Biochemist: A lone tryptophan stands out on the strands of this site on heat shock protein 70 from flowering plants (Mesangiospermae).

The target sequence, possibly just one domain, is: MASNNNGKTIGIDYGTTNCLMAVWQNNLVEVIPNEQGQISTSSYVAFTDTEILIGDDAKNQAFANPENTVFDVKRLIGRPFSHPSVQRNLKHWPFMIVSGPGDKPMIAVQDKGKEEGYIAEQISGMALTKMKEIAEVYFGQPVQKRRFSSGTFH

The starting 91-residue minibinder is: SEEEVLKEFFKVDEKFEDLLEEITEASKDTPPMKAFKKRKRRLLGDDDDDDDDDDDDDYFFMDEEQLEELIELHEKLLEFREELREAEEQQ

Predicted complex (target, then binder):
Amino acid sequence: MASNNNGKTIGIDYGTTNCLMAVWQNNLVEVIPNEQGQISTSSYVAFTDTEILIGDDAKNQAFANPENTVFDVKRLIGRPFSHPSVQRNLKHWPFMIVSGPGDKPMIAVQDKGKEEGYIAEQISGMALTKMKEIAEVYFGQPVQKRRFSSGTFH
Amino acid sequence: SEEEVLKEFFKVDEKFEDLLEEITEASKDTPPMKAFKKRKRRLLGDDDDDDDDDDDDDYFFMDEEQLEELIELHEKLLEFREELREAEEQQ
């Protein structure tokens, strides 16, 4: 832990379907809201014809794109395809998982019209990148804070 | 060759998994972890104690440099996808 350089530590609760993020600084914990002001962000990654969606945007289109909207990848990390829990969950996932080299689970999706395979670590890395972006926006806001009345700003 | 690309890919993947596991182990039972879990319960409610062991293993506390390192390894993994595709086409 290199706390001497920045004086703060980022905590991530990486859940099966949702992530929360917090900062630990000055013996205080503060939950970091996402760009929509919510305290949790969906652990979803979706592959569409034009782009990769990460987070709530991915979840919001899941009903129209179930085979290419990936979630629950924490159940795959560090486990072979043949692992009993992986095999048990295959029936419940709308996306396809196959055995890759070394019996590594590979998630097969249509990525911009092309069939691609991703390992769970690649998917989780996309989610971590999104969480980093959320933190950068949060800490990049002006130091000056103003308490507004509830309701519409203007 | 395809074999060389795959060997390097799994080498990078192993580094990613090792770093994540190291961060996870170092985070257990720390004051930041305990404070985060307490704050999470207050914000989301303590609806159910059936929290299962699965959730405890995914709490990570890392500094910004560790997070950047994980992301750099992830980006390398993504770059190998294209290299692997090119190697397959050459066969």

What kind of evidence do we have?

Structural biologist: Every structure and binding effect here is computed, and none of these binders has been made or assayed. Each round alters the working design, meaning the best so far.

Biochemist: We begin with E64D in binder helix 3, where the glutamate hydrogen-bonds to target N6. What happens?

Structural biologist: It ranks about the same, so E64 stays. The shorter aspartate loses that bond and only grazes target K8, suggesting the bond matters little.

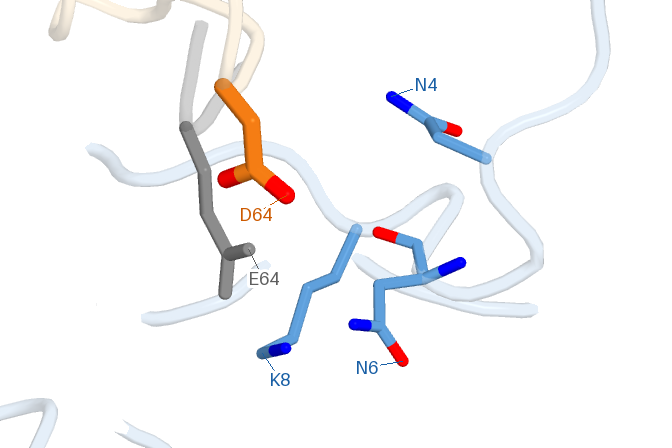
E64D near target N4, N6 and K8, with the old side chain gray, the new one orange and target residues blue. Only one of the repeated predictions is pictured each time, with dashes for its possible hydrogen bonds; the text follows the consensus of the predictions, so the two can differ.

Biochemist: And F9Y in helix 1, where the ring rests on target I119?

Structural biologist: Predicted binding is essentially unchanged, and F9 stays. Tyrosine swaps that contact for a hydrogen bond to target Q122, perhaps an even trade.

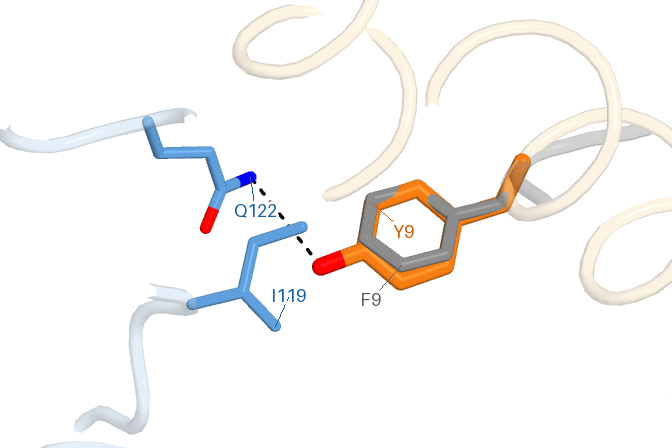
F9Y beside target I119 and Q122.

Biochemist: What about I71L/E75D in helix 3? The isoleucine touches target T129 and K132, while the glutamate has no lasting partner.

Structural biologist: This variant is predicted to bind better and becomes the working design. Leucine additionally reaches target L128 and R146, and binder D75 and E68 both form salt bridges with that arginine. Either packing or charge pairing could be responsible.

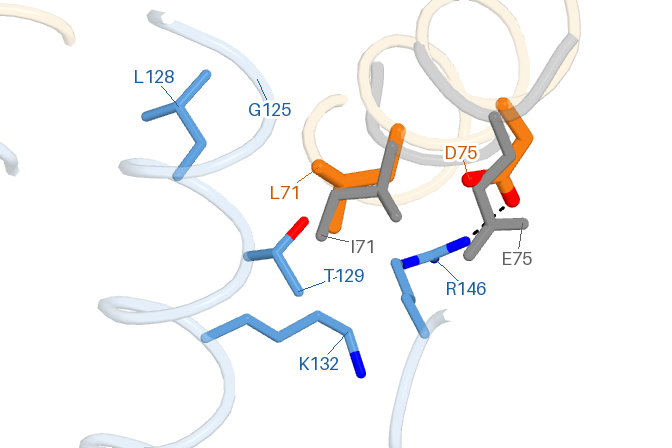
I71L/E75D among target L128, T129, K132 and R146.

Biochemist: Then L71Q/L77F? Binder L71 has those contacts, and L77 lies against target I119 and Q122.

Structural biologist: It ranks far lower and is dropped. No reliable bound arrangement emerges, so contacts cannot explain it. A polar amide may suit the leucine's niche poorly, or the ring may crowd its neighbours.

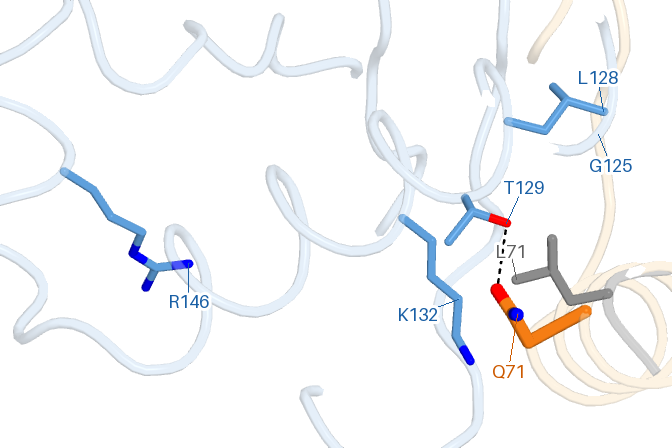
L71Q with target L128, T129, K132 and R146.

Biochemist: How does R81Q fare? This helix 3 arginine lies along target E116, G117 and Y118, pairing with the glutamate.

Structural biologist: It is expected to enhance affinity greatly and is carried forward. Glutamine loses the salt bridge, retains target Y118 and a hydrogen bond to the G117 backbone, and adds one to target Q122. A shorter, neutral amide apparently fits this polar spot better.

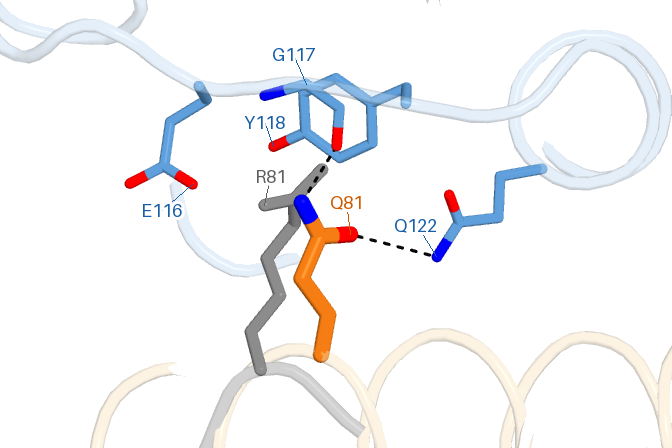
R81Q among target E116, G117, Y118 and Q122.

Biochemist: And D13V/F61Y? Binder D13 pairs with target K104 and touches I119 and E121; F61, on the binder's strand, covers target G11.

Structural biologist: That is predicted to impair binding, so neither stays. Valine keeps only target I119, tyrosine just brushes target I12, and binder D58 loses its bonds to target Y14 and K74. Either replacement might disturb the fit.

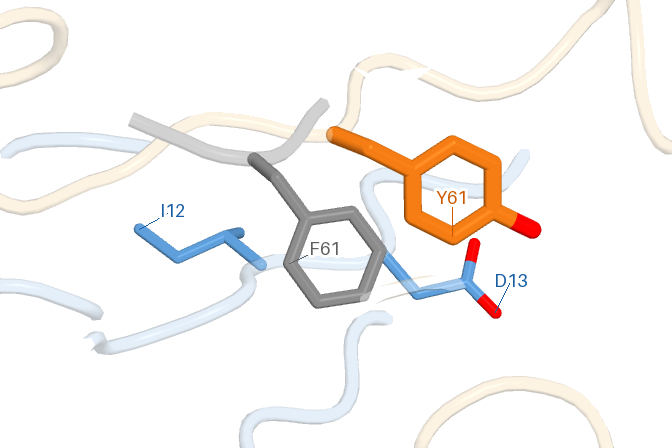
F61Y near target I12 and D13, with the old binder overlaid on the new pose.

Biochemist: What of D57H, in the binder's acidic loop? The aspartate's backbone hydrogen-bonds to target K74.

Structural biologist: It is predicted to bind worse, and D57 remains. Histidine instead bonds to target D13 and touches G15. Those gains may not repay losing the original bond and a negative charge near the lysine.

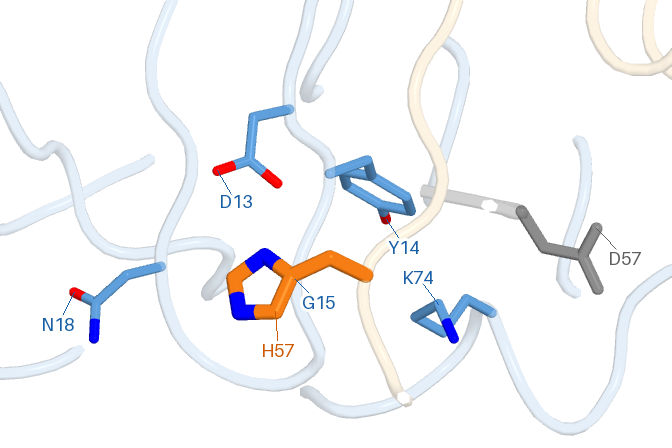
D57H near target D13, G15 and K74, with the old binder overlaid on the new pose.

Biochemist: And M62W/L71Q? The methionine pairs backbones with target I10, while the leucine sits among target L128, T129, K132 and R146.

Structural biologist: It ranks far lower and is discarded, with no trustworthy pose to inspect. Both rounds containing L71Q end this way, which casts suspicion on glutamine without isolating it from the bulky rings introduced alongside.

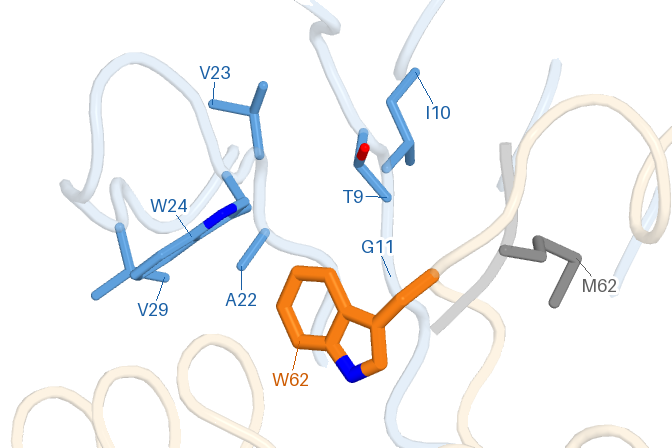
M62W with target I10, G11, A22 and W24.

Biochemist: What about F60Y? This strand residue contacts target I12 and Y14, with a backbone hydrogen bond to the former.

Structural biologist: It ranks lower and is set aside. The backbone bond and target Y14 contact survive, but packing against target I12 goes. The added hydroxyl may be awkward in these greasy surroundings.

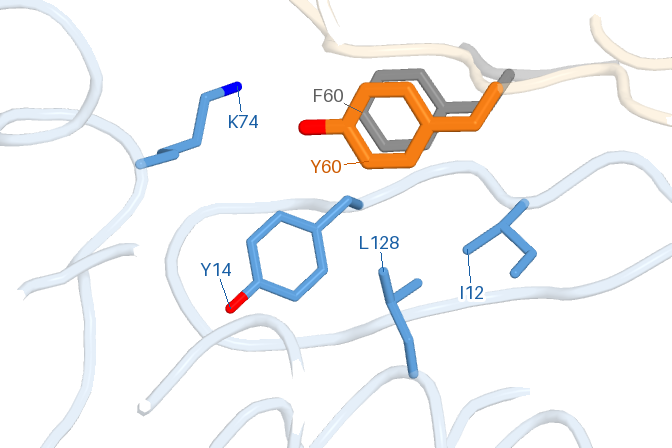
F60Y among target I12, Y14, K74 and L128.

Biochemist: How about D13H? This helix 1 aspartate still pairs with target K104, beside I119 and E121.

Structural biologist: It is expected to reduce affinity sharply, so aspartate stays. Histidine touches target K104 and I119 without a salt bridge, and binder F36 loses target G11 and I12. The lost charge may contribute, but the ring may simply be too bulky here.

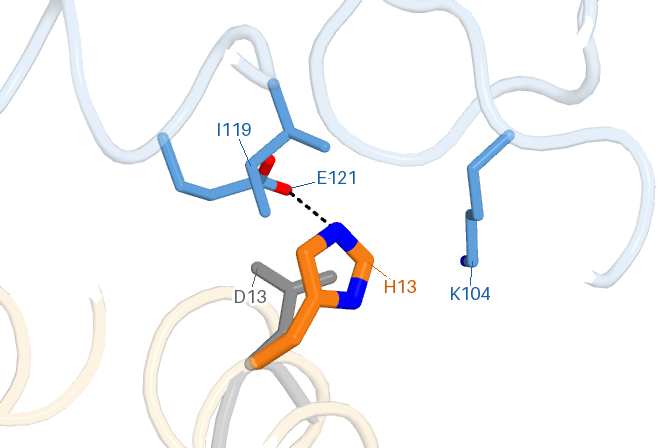
Binder D13H beside target K104, I119 and E121.

Biochemist: And L77I? The leucine meets target Q122 through packing and a backbone hydrogen bond.

Structural biologist: The isomer is predicted to bind far worse and is not kept. It still touches target Q122 but lacks the bond, and binder L78 loses target F148. Branching close to the backbone may sit badly in this helix.

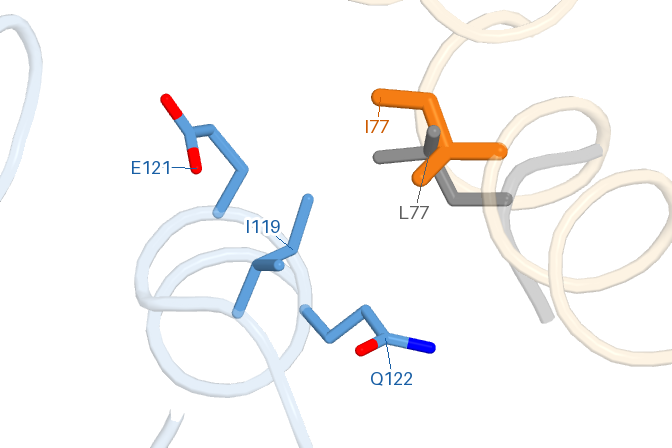
L77I near target I119, E121 and Q122.

Biochemist: What does E17K/R85L do? Binder E17 pairs with target K104 and touches E121; binder R85 pairs with target E116.

Structural biologist: It is predicted to impair binding severely, and both are dropped. Lysine faces the like charge of target K104, while leucine finds no stable partner. Losing two salt bridges is a plausible cause, though their shares are unknown.

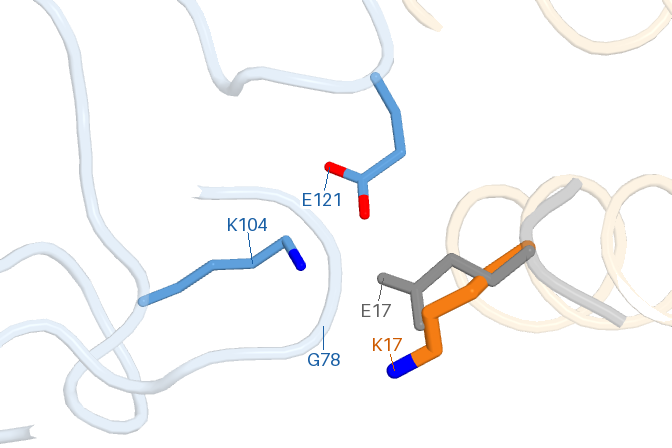
E17K near target G78, K104 and E121.

Biochemist: Then F16H/L43M/L78A? The phenylalanine touches target E121, binder L43 covers target V31 and I39, and binder L78 meets target Q122 and F148.

Structural biologist: The trio ranks much lower and is rejected. Histidine and methionine keep their partners, but alanine loses target F148 and the binder shifts. Alanine may be too small, although any of the three could contribute.

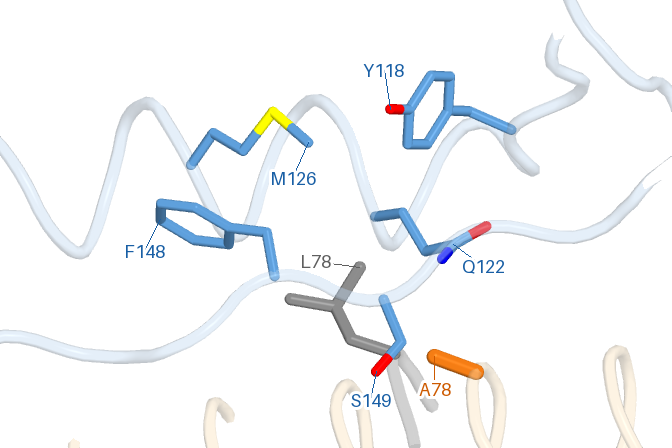
L78A with target Y118, Q122, M126 and F148.

Biochemist: And L67M/H74L/L77M, all in helix 3? The leucines touch target K132 and Q122 respectively. The histidine lies on target Q122, G125, M126 and F148, bonding to the Q122 backbone.

Structural biologist: Together they are predicted to improve binding, and all enter the working design. Binder M67 adds target I10 and L128, binder L74 gives up the bond and target F148, and binder M77 touches target Q122 without its backbone bond. Nonpolar packing may outweigh those bonds, though no single replacement can be credited.

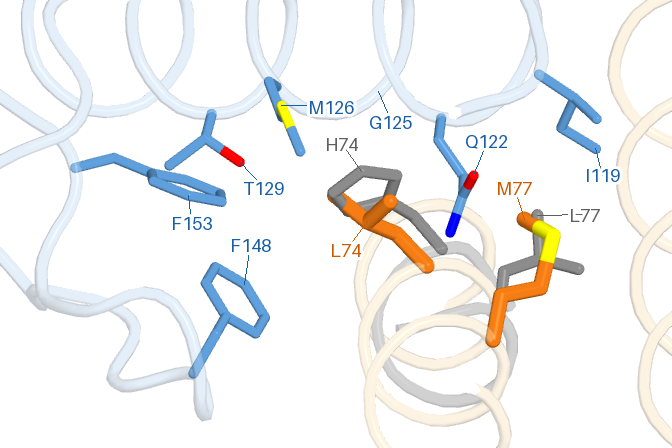
H74L/L77M among target I119, Q122, G125, M126 and F148.

Biochemist: What about D13G/L78M? The aspartate has its salt bridge to target K104, and the leucine now touches only target F148.

Structural biologist: The combination ranks higher and is carried forward. Glycine scarcely reaches the target, while methionine spans target Y118, Q122, M126 and F148. Binder F10, F16 and E17 also gain contacts, though M67 loses its new ones. So that salt bridge is dispensable here; glycine may let helix 1 settle, methionine may fill its pocket better, or both.

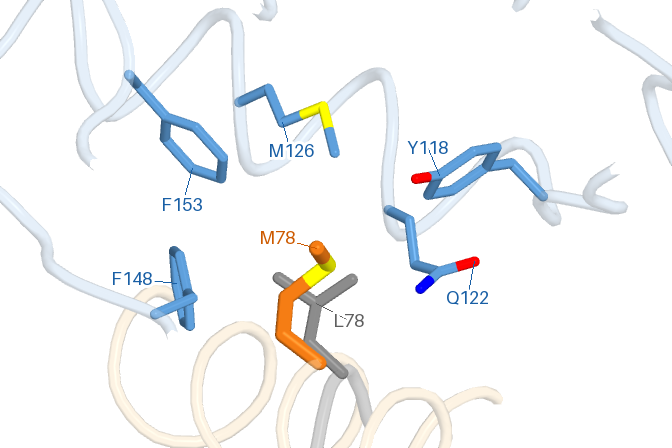
L78M among target Y118, Q122, M126 and F148.

Biochemist: And E17R/A35Q? The glutamate touches target I77 and E121 and bonds to G78 and K104. The alanine, in helix 2, rests on target W24 and V29.

Structural biologist: Expected affinity is about level, so the working design stands. Arginine keeps the packing but loses both bonds; glutamine leaves target W24 and bonds to the backbones of target N27 and V29. Gains may offset losses, and a positive charge at binder position 17 seems tolerable in this setting.

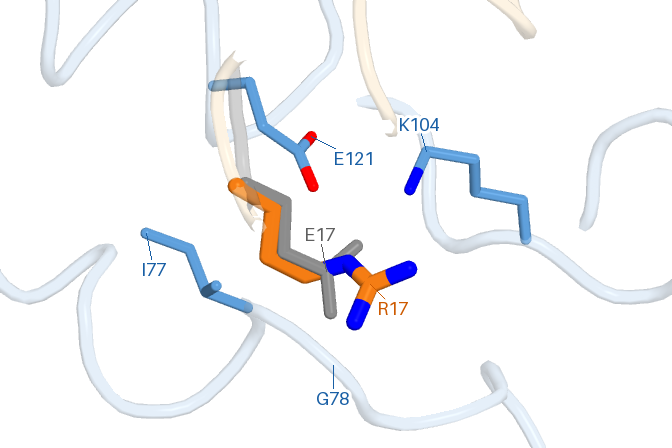
E17R near target I77, G78, K104 and E121.

Biochemist: How does A35G/F60K fare? The alanine has those same partners, and the phenylalanine lies against target I12, Y14 and L128.

Structural biologist: It is predicted to bind far worse and is abandoned. Neither new residue holds a contact, the backbone bond to target I12 disappears, and the binder moves. Lysine probably suits that nonpolar patch poorly, and glycine may loosen helix 2.

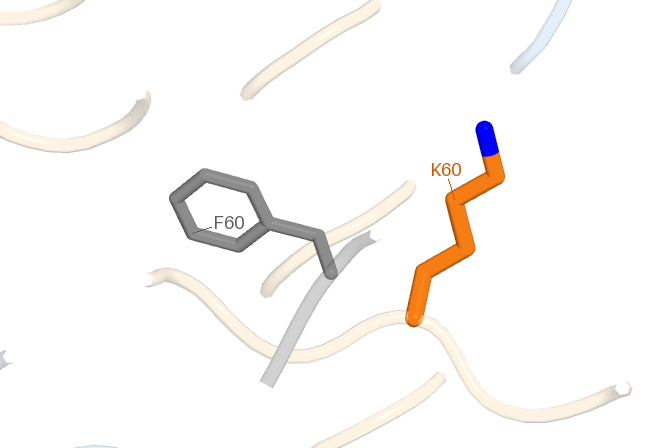
F60K with the old binder overlaid on the new pose and no target residue near enough to draw.

Biochemist: And M62I, where the methionine pairs backbones with target I10?

Structural biologist: Its rank hardly differs, so M62 stays. Isoleucine preserves the bond and adds packing against target I10, suggesting the backbone matters most here.

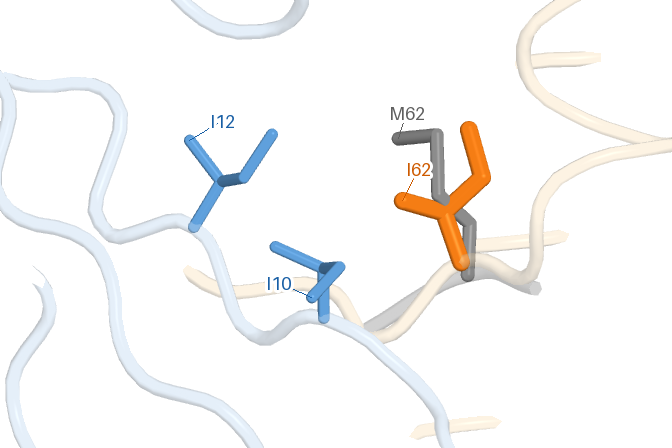
M62I beside target I10 and I12.

Biochemist: Which design comes out best overall?

Structural biologist: The one carrying D13G/L67M/I71L/H74L/E75D/L77M/L78M/R81Q. It ranks far above the start, and its interface is confidently predicted.

Its sequence is: SEEEVLKEFFKVGEKFEDLLEEITEASKDTPPMKAFKKRKRRLLGDDDDDDDDDDDDDYFFMDEEQMEELLELLDKMMEFQEELREAEEQQ

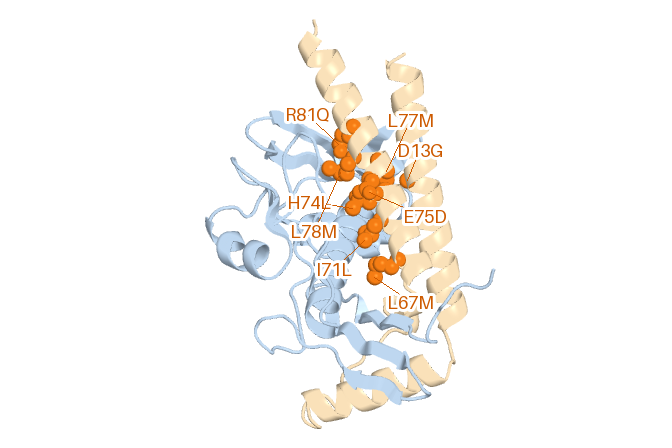
The final complex, with the target pale blue, the binder pale orange and side chains that differ from the start as orange spheres.

Biochemist: So what does this target want from a binder?

Structural biologist: The predictions favor a nonpolar face on helix 3, with binder L71, L74, M77 and M78 along the target helix bearing Q122 and T129. Polar partners flank it: binder E68 and D75 for target R146, binder R85 for target E116, and a neutral amide at binder 81, the only gain traced to one replacement.

They also favor a binder strand paired with target I10 and I12, phenylalanine at binder 60 and aspartate at 57. Binder F10, F16 and F36 supply aromatic packing, though none is varied alone, and binder P31, P32, A35 and F61 surround target W24.

The predictions argue against histidine at binder 13 or 57, isoleucine at 77 and polar groups at 60. Less certainly, since the evidence comes from combined replacements, they disfavor glutamine at 71, alanine at 78 and glycine at 35.